The target is a heavy-metal-associated domain from a Pseudomonadota protein, a small fold that typically holds metal through a pair of cysteines. The site lies around that cysteine motif, taking in the helix that follows it and the neighboring loops. The binder is an antibody Fv, and all the structures and binding outcomes here are computed predictions, not measurements.

The target sequence: MTDGAENKVTLKVEGMTCGHCVGRVQKALDAAPGVISAKVDLDSGTAEISYGAETDIAKLAEIVTESGYPAQAA

The starting Fv: VH: EVQLVQSGPELKKPGASVKVSCKASGYSSTLNEINWVRQAPGQGLEWMGWINDGTGKPTYADDFKGRFVFSLDTSVSTAYLQISSLKAEDTAVYYCERLDKPSNWGQGTLVTVSS VL: DIQVTQSPSSLSASVGDRVTITCITSTDVKDFLNWYQQKPGKVPKLLISGASTLQPGVPSRFSGSGSGTDFTLTISSLQPEDVATYYCLQFYDLRDTFGQGTKVEIK

Predicted complex (target, then binder):
């Protein structure tokens, strides 16, 4: 039973062509309310996110998009 | 792989402007992210900021806000560093770097500012 | 800004010695730390990305370790061609920070 402990999503993140891009997205997600953990990957252009009830997929995609890198659920 | 070729050395007087170019060439000429790094004579590396190929948006270190401008011309795979109102303390080698796989550094551009 | 303190500022060692260089960051930077080598008169070169990932063409005697705030570059057996100044760079924040550099010489 994982309710409230963890939901998971993979976001597709556009424009991540560099290490600084990864760092910016990673930092934005690390600071986001409700994020348990996040792993941003440059090679695949994705962010794998575990999150709790305080947030949802749309809010997470918005956080990443507002950091400068358009994102949506894969 | 990608090679970054910078424009040649510049000798300038205080108050002038300079524009350093950094052209990506080779197998892939995509700029991606271009970092600018300064090294004054006998000193360590100093990060100036970066510009993203995808967004064209520059980020500057605090000491480089103002007289330093990064730009891109993606049609010729070239990044630019422009320095206005040159001061003697701007004398340095200026490097461009494409960070990540593979990391590449330009050969450096010496800018000398003297009266 | 995230401060990066690199130590030692210089060292002399014999060929074959194990050399360690450390970087301490003022805040947690996860593994967003690179190591660069600049040989005398040459342009800098990325050795290690993401704290521990050895770049292509870099000899296996180079290794990086650490995460968070404490990072180490190790040269397992110093060679004459390793004479250089080594820099770490944190890039977790929007603004990167180089360490002050460590000059490595052969005695």
């Amino acid at each position: 039973m994982t309710d409230g402990a963890e939901n998971k999503v993979t976001l597709k993140v556009e424009g991540m062509t560099c290490g600084h891009c990864v760092g910016r997205v990673q930092k934005a997600l690390d600071a986001a309310p409700g994020v348990i953990s996040a792993k941003v990957d440059l090679d695949s252009g994705t962010a794998e996110i575990s999150y709790g009830a305080e947030t949802d997929i749309a809010k997470l995609a918005e956080i990443v998009t507002e950091s400068g890198y358009p994102a949506q659920a894969a | 792989e990608v090679q970054l070729v910078q424009s040649g050395p510049e000798l300038k007087k205080p108050g002038a402007s300079v524009k350093v170019s950094c052209k990506a060439s080779g197998y892939s000429s995509t700029l991606n992210e271009i970092n600018w790094v300064r090294q004054a004579p006998g000193q360590g590396l100093e990060w100036m900021g970066w510009i993203n190929d995808g967004t064209g948006k520059p980020t500057y270190a605090d000491d480089f806000k103002g007289r330093f401008v990064f730009s891109l011309d993606t049609s010729v795979s070239t990044a630019y560093l422009q320095i206005s109102s040159l001061k003697a303390e701007d004398t340095a080698v200026y490097y461009c770097e494409r960070l990540d796989k593979p990391s590449n550094w330009g050969q450096g551009t010496l800018v000398t500012v003297s009266s | 800004d995230i401060q990066v303190t690199q130590s030692p500022s210089s060292l002399s060692a014999s060929v074959g010695d194990r050399v360690t260089i450390t970087c301490i960051t003022s805040t947690d930077v996860k593994d967003f730390l690179n190591w660069y080598q600049q040989k005398p008169g040459k342009v800098p070169k990325l050795l290690i990305s993401g704290a521990s990932t050895l770049q292509p063409g870099v000899p296996s005697r180079f290794s990086g370790s650490g995460s968070g705030t404490d990072f180490t570059l190790t040269i397992s057996s110093l060679q004459p061609e390793d004479v250089a100044t080594y820099y770490c760079l944190q890039f977790y924040d929007l603004r990167d920070t180089f360490g002050q550099g460590t000059k490595v010489e052969i005695k």

Numbering runs sequentially along each chain, with no antibody scheme. Binder residues are marked heavy or light, and unmarked residues are the target's.

We begin with heavy G54R in CDR-H2. The starting Fv cannot be placed reliably, so the glycine has no contacts to describe. Judged against that start, the swap confers improved predicted binding. The complex now takes a defined pose with the arginine against G15, and its long side chain probably supplies a foothold that glycine cannot. This mutant becomes the parent sequence.

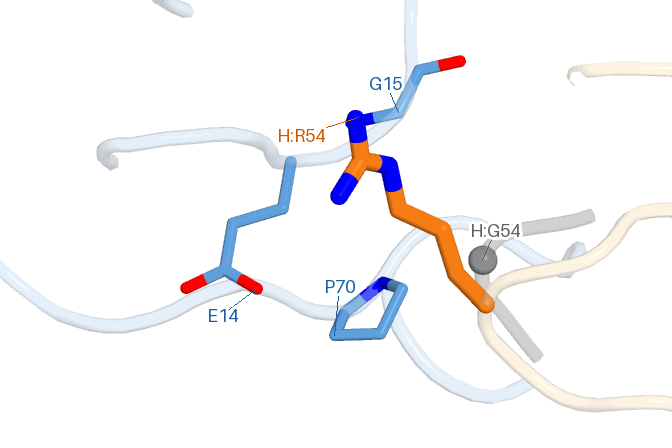
Heavy G54R near E14, G15 and P70, with the old binder laid onto the new pose, the old residue gray, the new one orange and target residues blue. The close-ups each come from a single predicted structure, whose polar contacts are dashed; only those that persist from model to model count as bonds in the text.

Heavy E33D shortens a CDR-H1 glutamate that forms a salt bridge with R24 and a hydrogen bond to Y69. Predicted engagement of the target intensifies. The aspartate gives up the salt bridge but keeps the hydrogen bond and rests against Y69, while heavy R54 pairs with E14. The shorter acid presumably fits more snugly beside the ring, and we carry it forward.

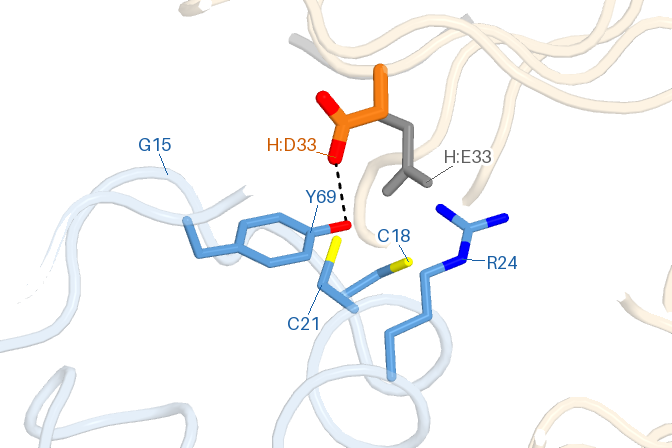
Heavy E33D with G15, C18, C21, R24 and Y69.

Heavy W50Y replaces a CDR-H2 tryptophan lying against R24 and Y69. When it is introduced into the parent sequence, modeled binding is essentially unchanged. The tyrosine covers R24 alone, heavy D33 picks up a salt bridge to that arginine, and heavy R54 takes over from heavy N52 in bonding to the G68 backbone. Either aromatic seems to serve, and the tryptophan stays.

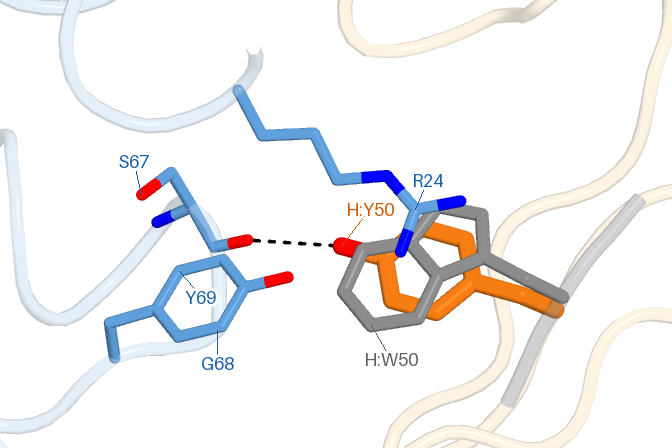
Heavy W50Y with R24, S67, G68 and Y69.

Heavy K57D reverses the charge of a CDR-H2 lysine that only grazes E66. This mutant is predicted to bind much like the parent sequence. The aspartate makes no lasting contact and, although neighboring contacts reshuffle, the position looks too peripheral for charge to matter. We keep the lysine.

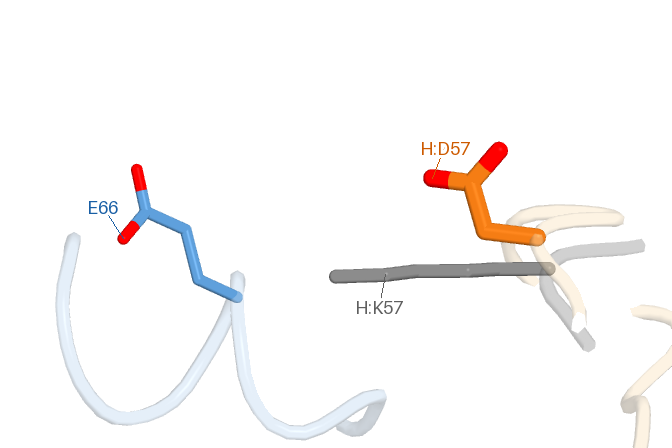
Heavy K57D and the target's E66.

Heavy N32L alters a CDR-H1 asparagine that sits against T17. Relative to the parent sequence, the computed interaction is neither stronger nor weaker. Leucine touches the same threonine, so a more hydrophobic surface apparently earns nothing here, and the swap is not kept.

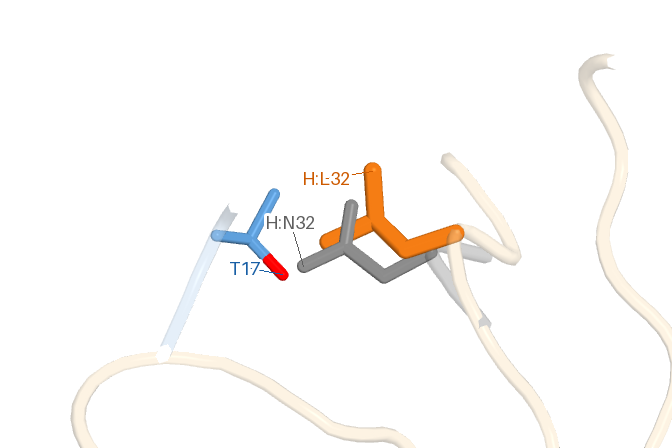
Heavy N32L beside T17.

Light F32Y/Y92N changes two aromatics over the helix. Light F32, in CDR-L1, covers V22, G23 and Q26, while light Y92, in CDR-L3, lies along Q26, K27 and D30 and hydrogen-bonds to D30. The model suggests lower affinity than before. The new tyrosine loses V22, and the asparagine merely brushes K27. Reduced coverage of the helix is a plausible cause, though this mutant cannot apportion it between the swaps. Both are dropped.

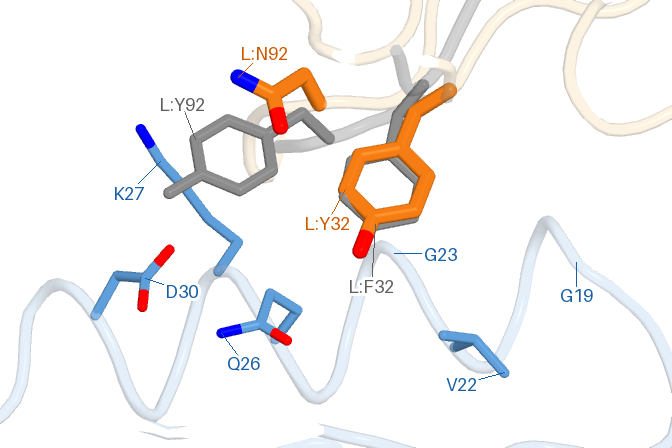
Light F32Y/Y92N with G19, V22, G23, Q26, K27 and D30.

Light L94V trims a CDR-L3 leucine that leans on R24. Judged against the parent sequence, it confers no real change in predicted binding. Valine still reaches R24, while light D96 loses its contact with H20 and its salt bridge to R24, evidently at little net cost. The leucine stays.

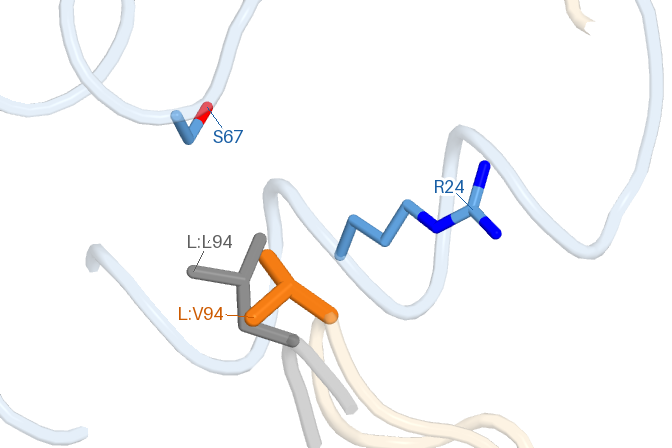
Light L94V with R24 and S67.

Light Y92F removes only the hydroxyl from the tyrosine that spans Q26, K27 and D30. Modeled engagement wanes. The phenylalanine retains K27 but loses Q26 and D30, and heavy R54 parts from E14. With the asparagine mutant, this suggests that the position needs a hydroxyl held out far enough to reach D30, which may also fix the ring against the helix. We keep the tyrosine.

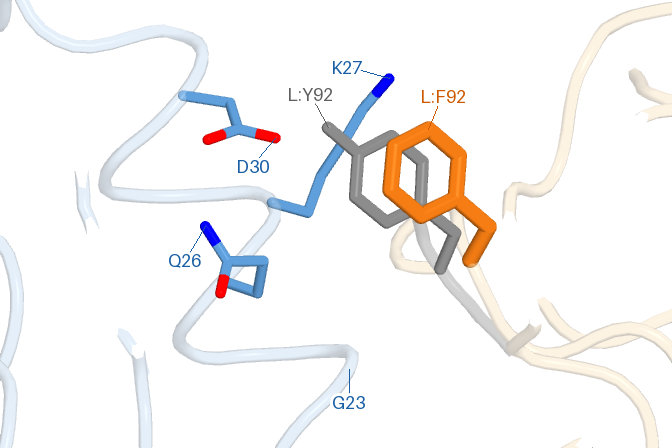
Light Y92F with G23, Q26, K27 and D30.

Light L89H changes a leucine at the base of CDR-L3 that has only glancing contact with H20. When it is introduced, predicted binding weakens. The histidine finds no stable partner on the target and the pose shifts, separating heavy N35 from R24 and heavy W50 from Y69. The leucine may act mainly as support for the binding surface, a job a polar ring does poorly, so it remains.

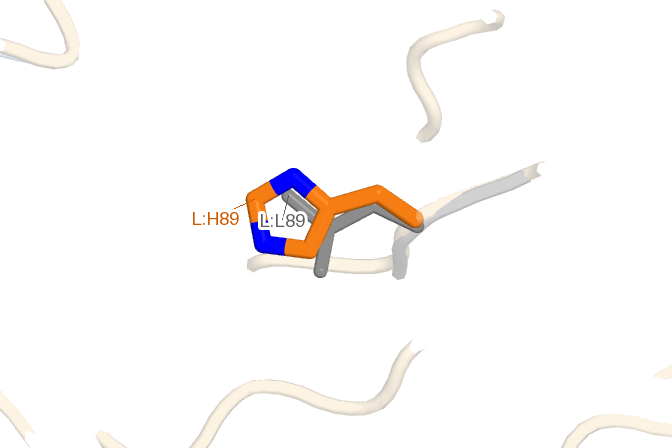
Light L89H, with the old binder laid onto the new pose and no target residue near enough to draw.

Heavy W50D puts an acid in place of the tryptophan covering R24 and Y69. This mutant is expected to bind more loosely. The aspartate does form a salt bridge with R24, but the hydrogen bonds from heavy D33 to Y69 and heavy N35 to R24 disappear. Since tyrosine is tolerated, the likely requirement is a broad aromatic face against the arginine, which charge pairing cannot replace. The parent sequence stands.

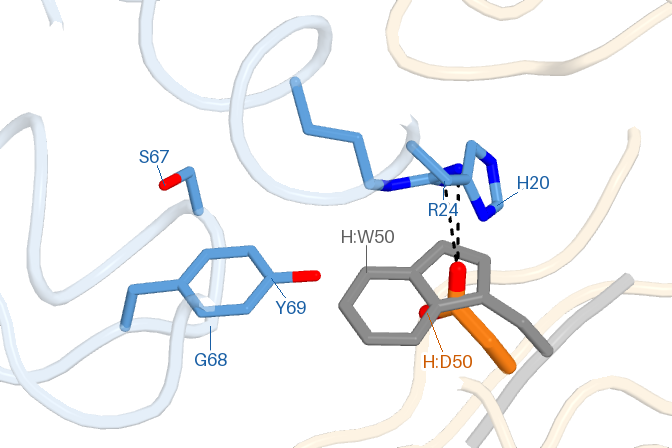
Heavy W50D with H20, R24, S67, G68 and Y69.

Heavy D33A removes the carboxylate that hydrogen-bonds to Y69 and nestles against it. The computed interaction is weaker than for the parent sequence. Alanine has no consistent target contact, and heavy N35 again lets go of R24. Glutamate, aspartate and alanine together point to a need for a hydrogen-bond acceptor on a short side chain, and aspartate stays.

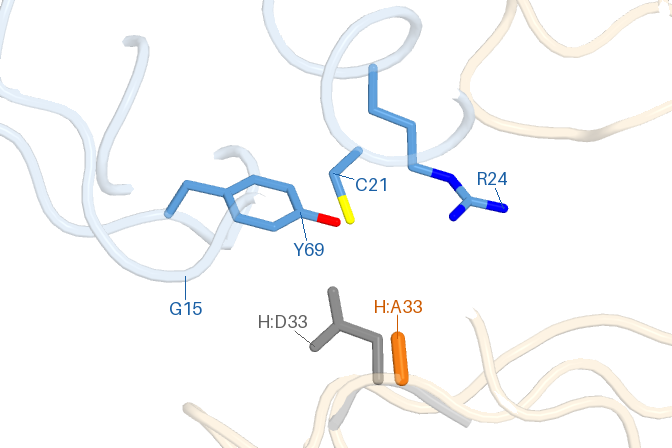
Heavy D33A with G15, C21, R24 and Y69.

Heavy N32H returns to the asparagine touching T17. The model leaves affinity about where it was. Histidine makes the same contact and the rest of the interface holds still. With three quite different side chains performing alike, the position appears permissive, and we leave the asparagine.

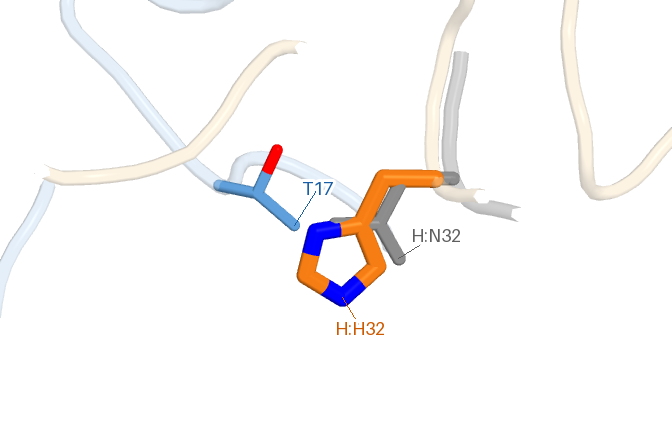
Heavy N32H beside T17.

Heavy L99M/D100E alters CDR-H3 at the cysteine motif. Heavy L99 lies against C18 and H20 and hydrogen-bonds through its backbone to T17, while heavy D100 just skims T17 and C18. The pair confers diminished predicted binding. Methionine keeps C18 and H20 but loses the backbone bond, and the glutamate bonds to T17 instead. Heavy W50 also leaves Y69, and heavy R54 leaves E14. The longer side chains may unseat the loop, but neither can be blamed individually, and neither is kept.

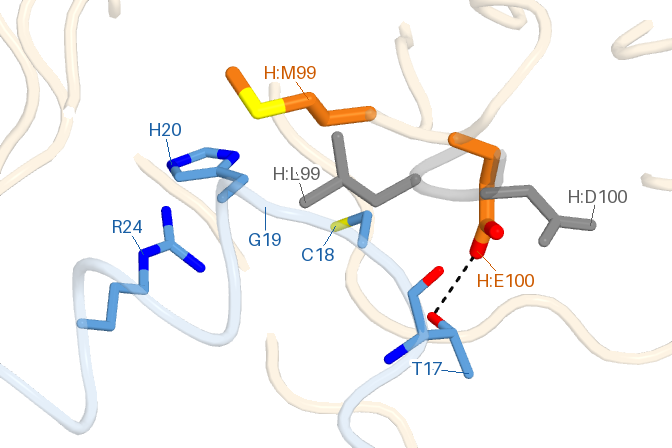
Heavy L99M/D100E with T17, C18, G19, H20 and R24.

Light F91I/L94Q changes two CDR-L3 residues, the phenylalanine against G19 and H20 and the leucine against R24. Predicted engagement intensifies greatly. Isoleucine keeps G19 and H20, while glutamine trades R24 for a hydrogen bond to the S67 backbone, and a few heavy-chain contacts lapse. A more compact hydrophobe may let the helix sit closer, and glutamine offers a polar anchor that neither leucine nor valine can. Neither swap is tested alone, so the credit is shared, and both enter the parent sequence.

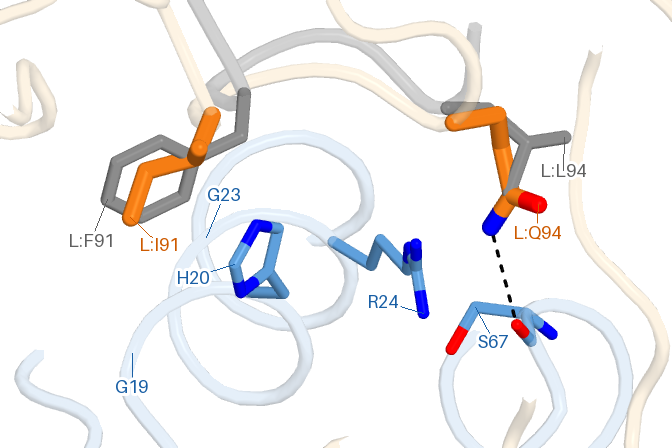
Light F91I/L94Q with G19, H20, G23, R24 and S67.

Light F32S takes away the ring covering V22, G23 and Q26. When it is introduced, modeled binding is severely weakened, and the complex no longer has a trustworthy pose. Glycine leaves an open patch on a helix, which a flat ring can cover and serine probably cannot. The phenylalanine stays.

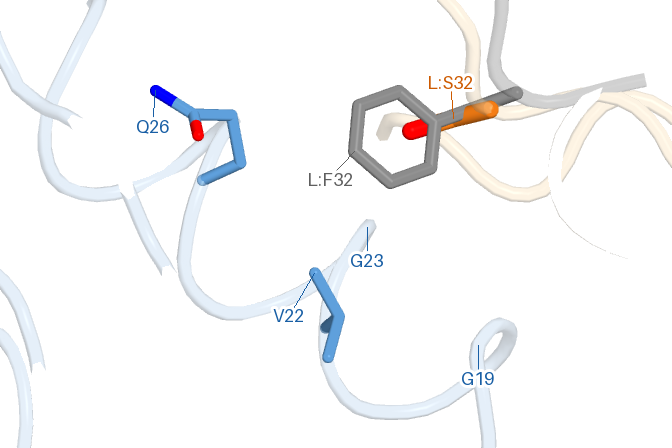
Light F32S with G19, V22, G23 and Q26.

Light I91Q/D96G replaces the isoleucine against G19 and H20 along with an aspartate that now hydrogen-bonds to H20. This mutant is predicted to bind far more loosely, and it too cannot be placed with confidence. Both swaps disturb the surroundings of H20, one making a hydrophobic contact polar and the other removing a side chain. Either or both could be responsible, and we discard the pair.

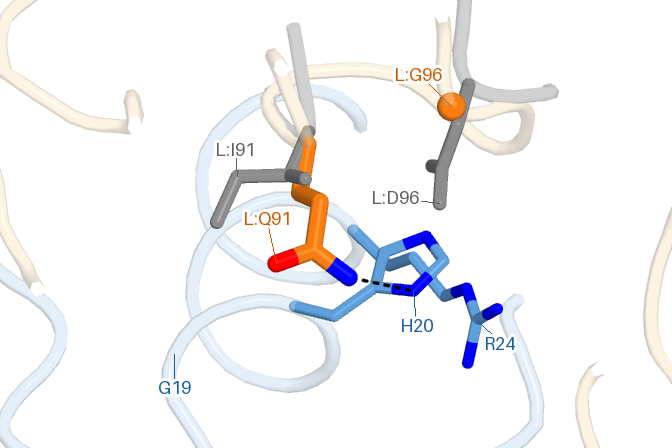
Light I91Q/D96G with G19, H20 and R24.

Light D93G removes a CDR-L3 aspartate that forms a salt bridge with K27. Relative to the parent sequence, the predicted interaction is stronger. The glycine makes a backbone-to-backbone hydrogen bond with G23. Its small size and flexibility probably let the loop approach the helix, which seems worth more than the ion pair. This swap is kept.

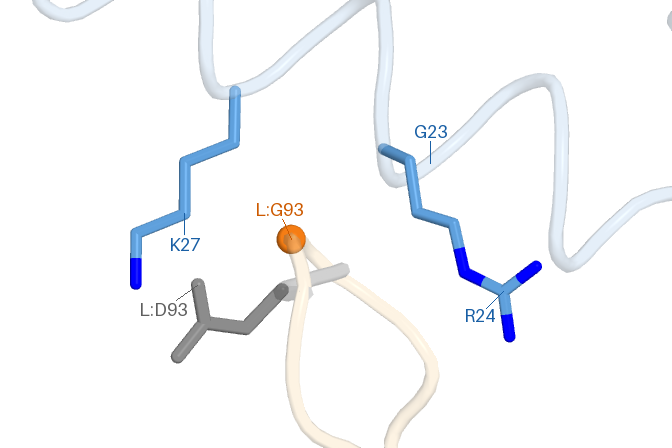
Light D93G with G23, R24 and K27.

The best design overall therefore carries heavy E33D/G54R and light F91I/D93G/L94Q. It has a confidently modeled interface and is predicted to bind far better than the start.

The final Fv: VH: EVQLVQSGPELKKPGASVKVSCKASGYSSTLNDINWVRQAPGQGLEWMGWINDRTGKPTYADDFKGRFVFSLDTSVSTAYLQISSLKAEDTAVYYCERLDKPSNWGQGTLVTVSS VL: DIQVTQSPSSLSASVGDRVTITCITSTDVKDFLNWYQQKPGKVPKLLISGASTLQPGVPSRFSGSGSGTDFTLTISSLQPEDVATYYCLQIYGQRDTFGQGTKVEIK

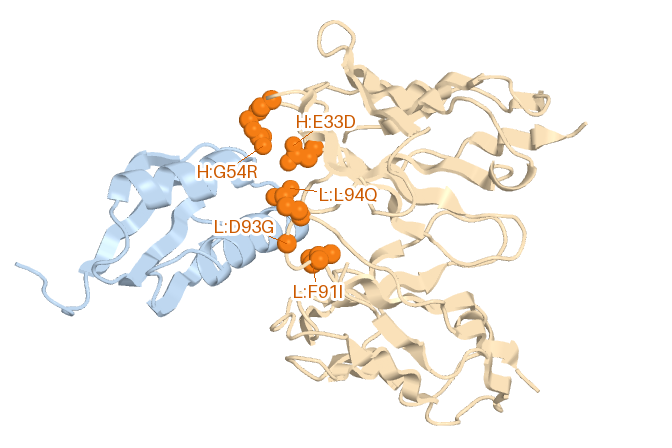
The whole final complex, with the target pale blue, the binder pale orange and side chains that differ from the start as orange spheres.

For this target, the predictions favor close coverage of the helix by the light chain. That means a ring at light 32 over V22, G23 and Q26, a hydrophobe at light 91 against G19 and H20, and a tyrosine at light 92 whose hydroxyl reaches D30. Glycine at light 93 brings the backbone up to G23, and glutamine at light 94, favored in combination with light I91, reaches the S67 backbone.

On the heavy chain, they favor an aromatic at heavy 50 against R24, a short acid at heavy 33 for Y69, and arginine at heavy 54, which ends up bonded to the G68 backbone and lying along Y69 and P70. Heavy N35 and heavy N52 add hydrogen bonds to R24 and the G68 backbone. Heavy L99 meets the cysteine motif, and heavy K101 contacts T17, L42 and D43, though it is never varied. Heavy 32 and heavy 57 tolerate the swaps tried.

The models argue against trading interface aromatics for small polar residues, putting histidine at light 89, lengthening heavy 99 and 100 together, or stripping away the light-chain partners of H20. They also caution against chasing salt bridges to R24 and K27: predicted binding improves in two mutants that give one up and falls in one that creates one at the expense of a ring. Close fit and well-placed hydrogen bonds appear to matter more here than matching charges.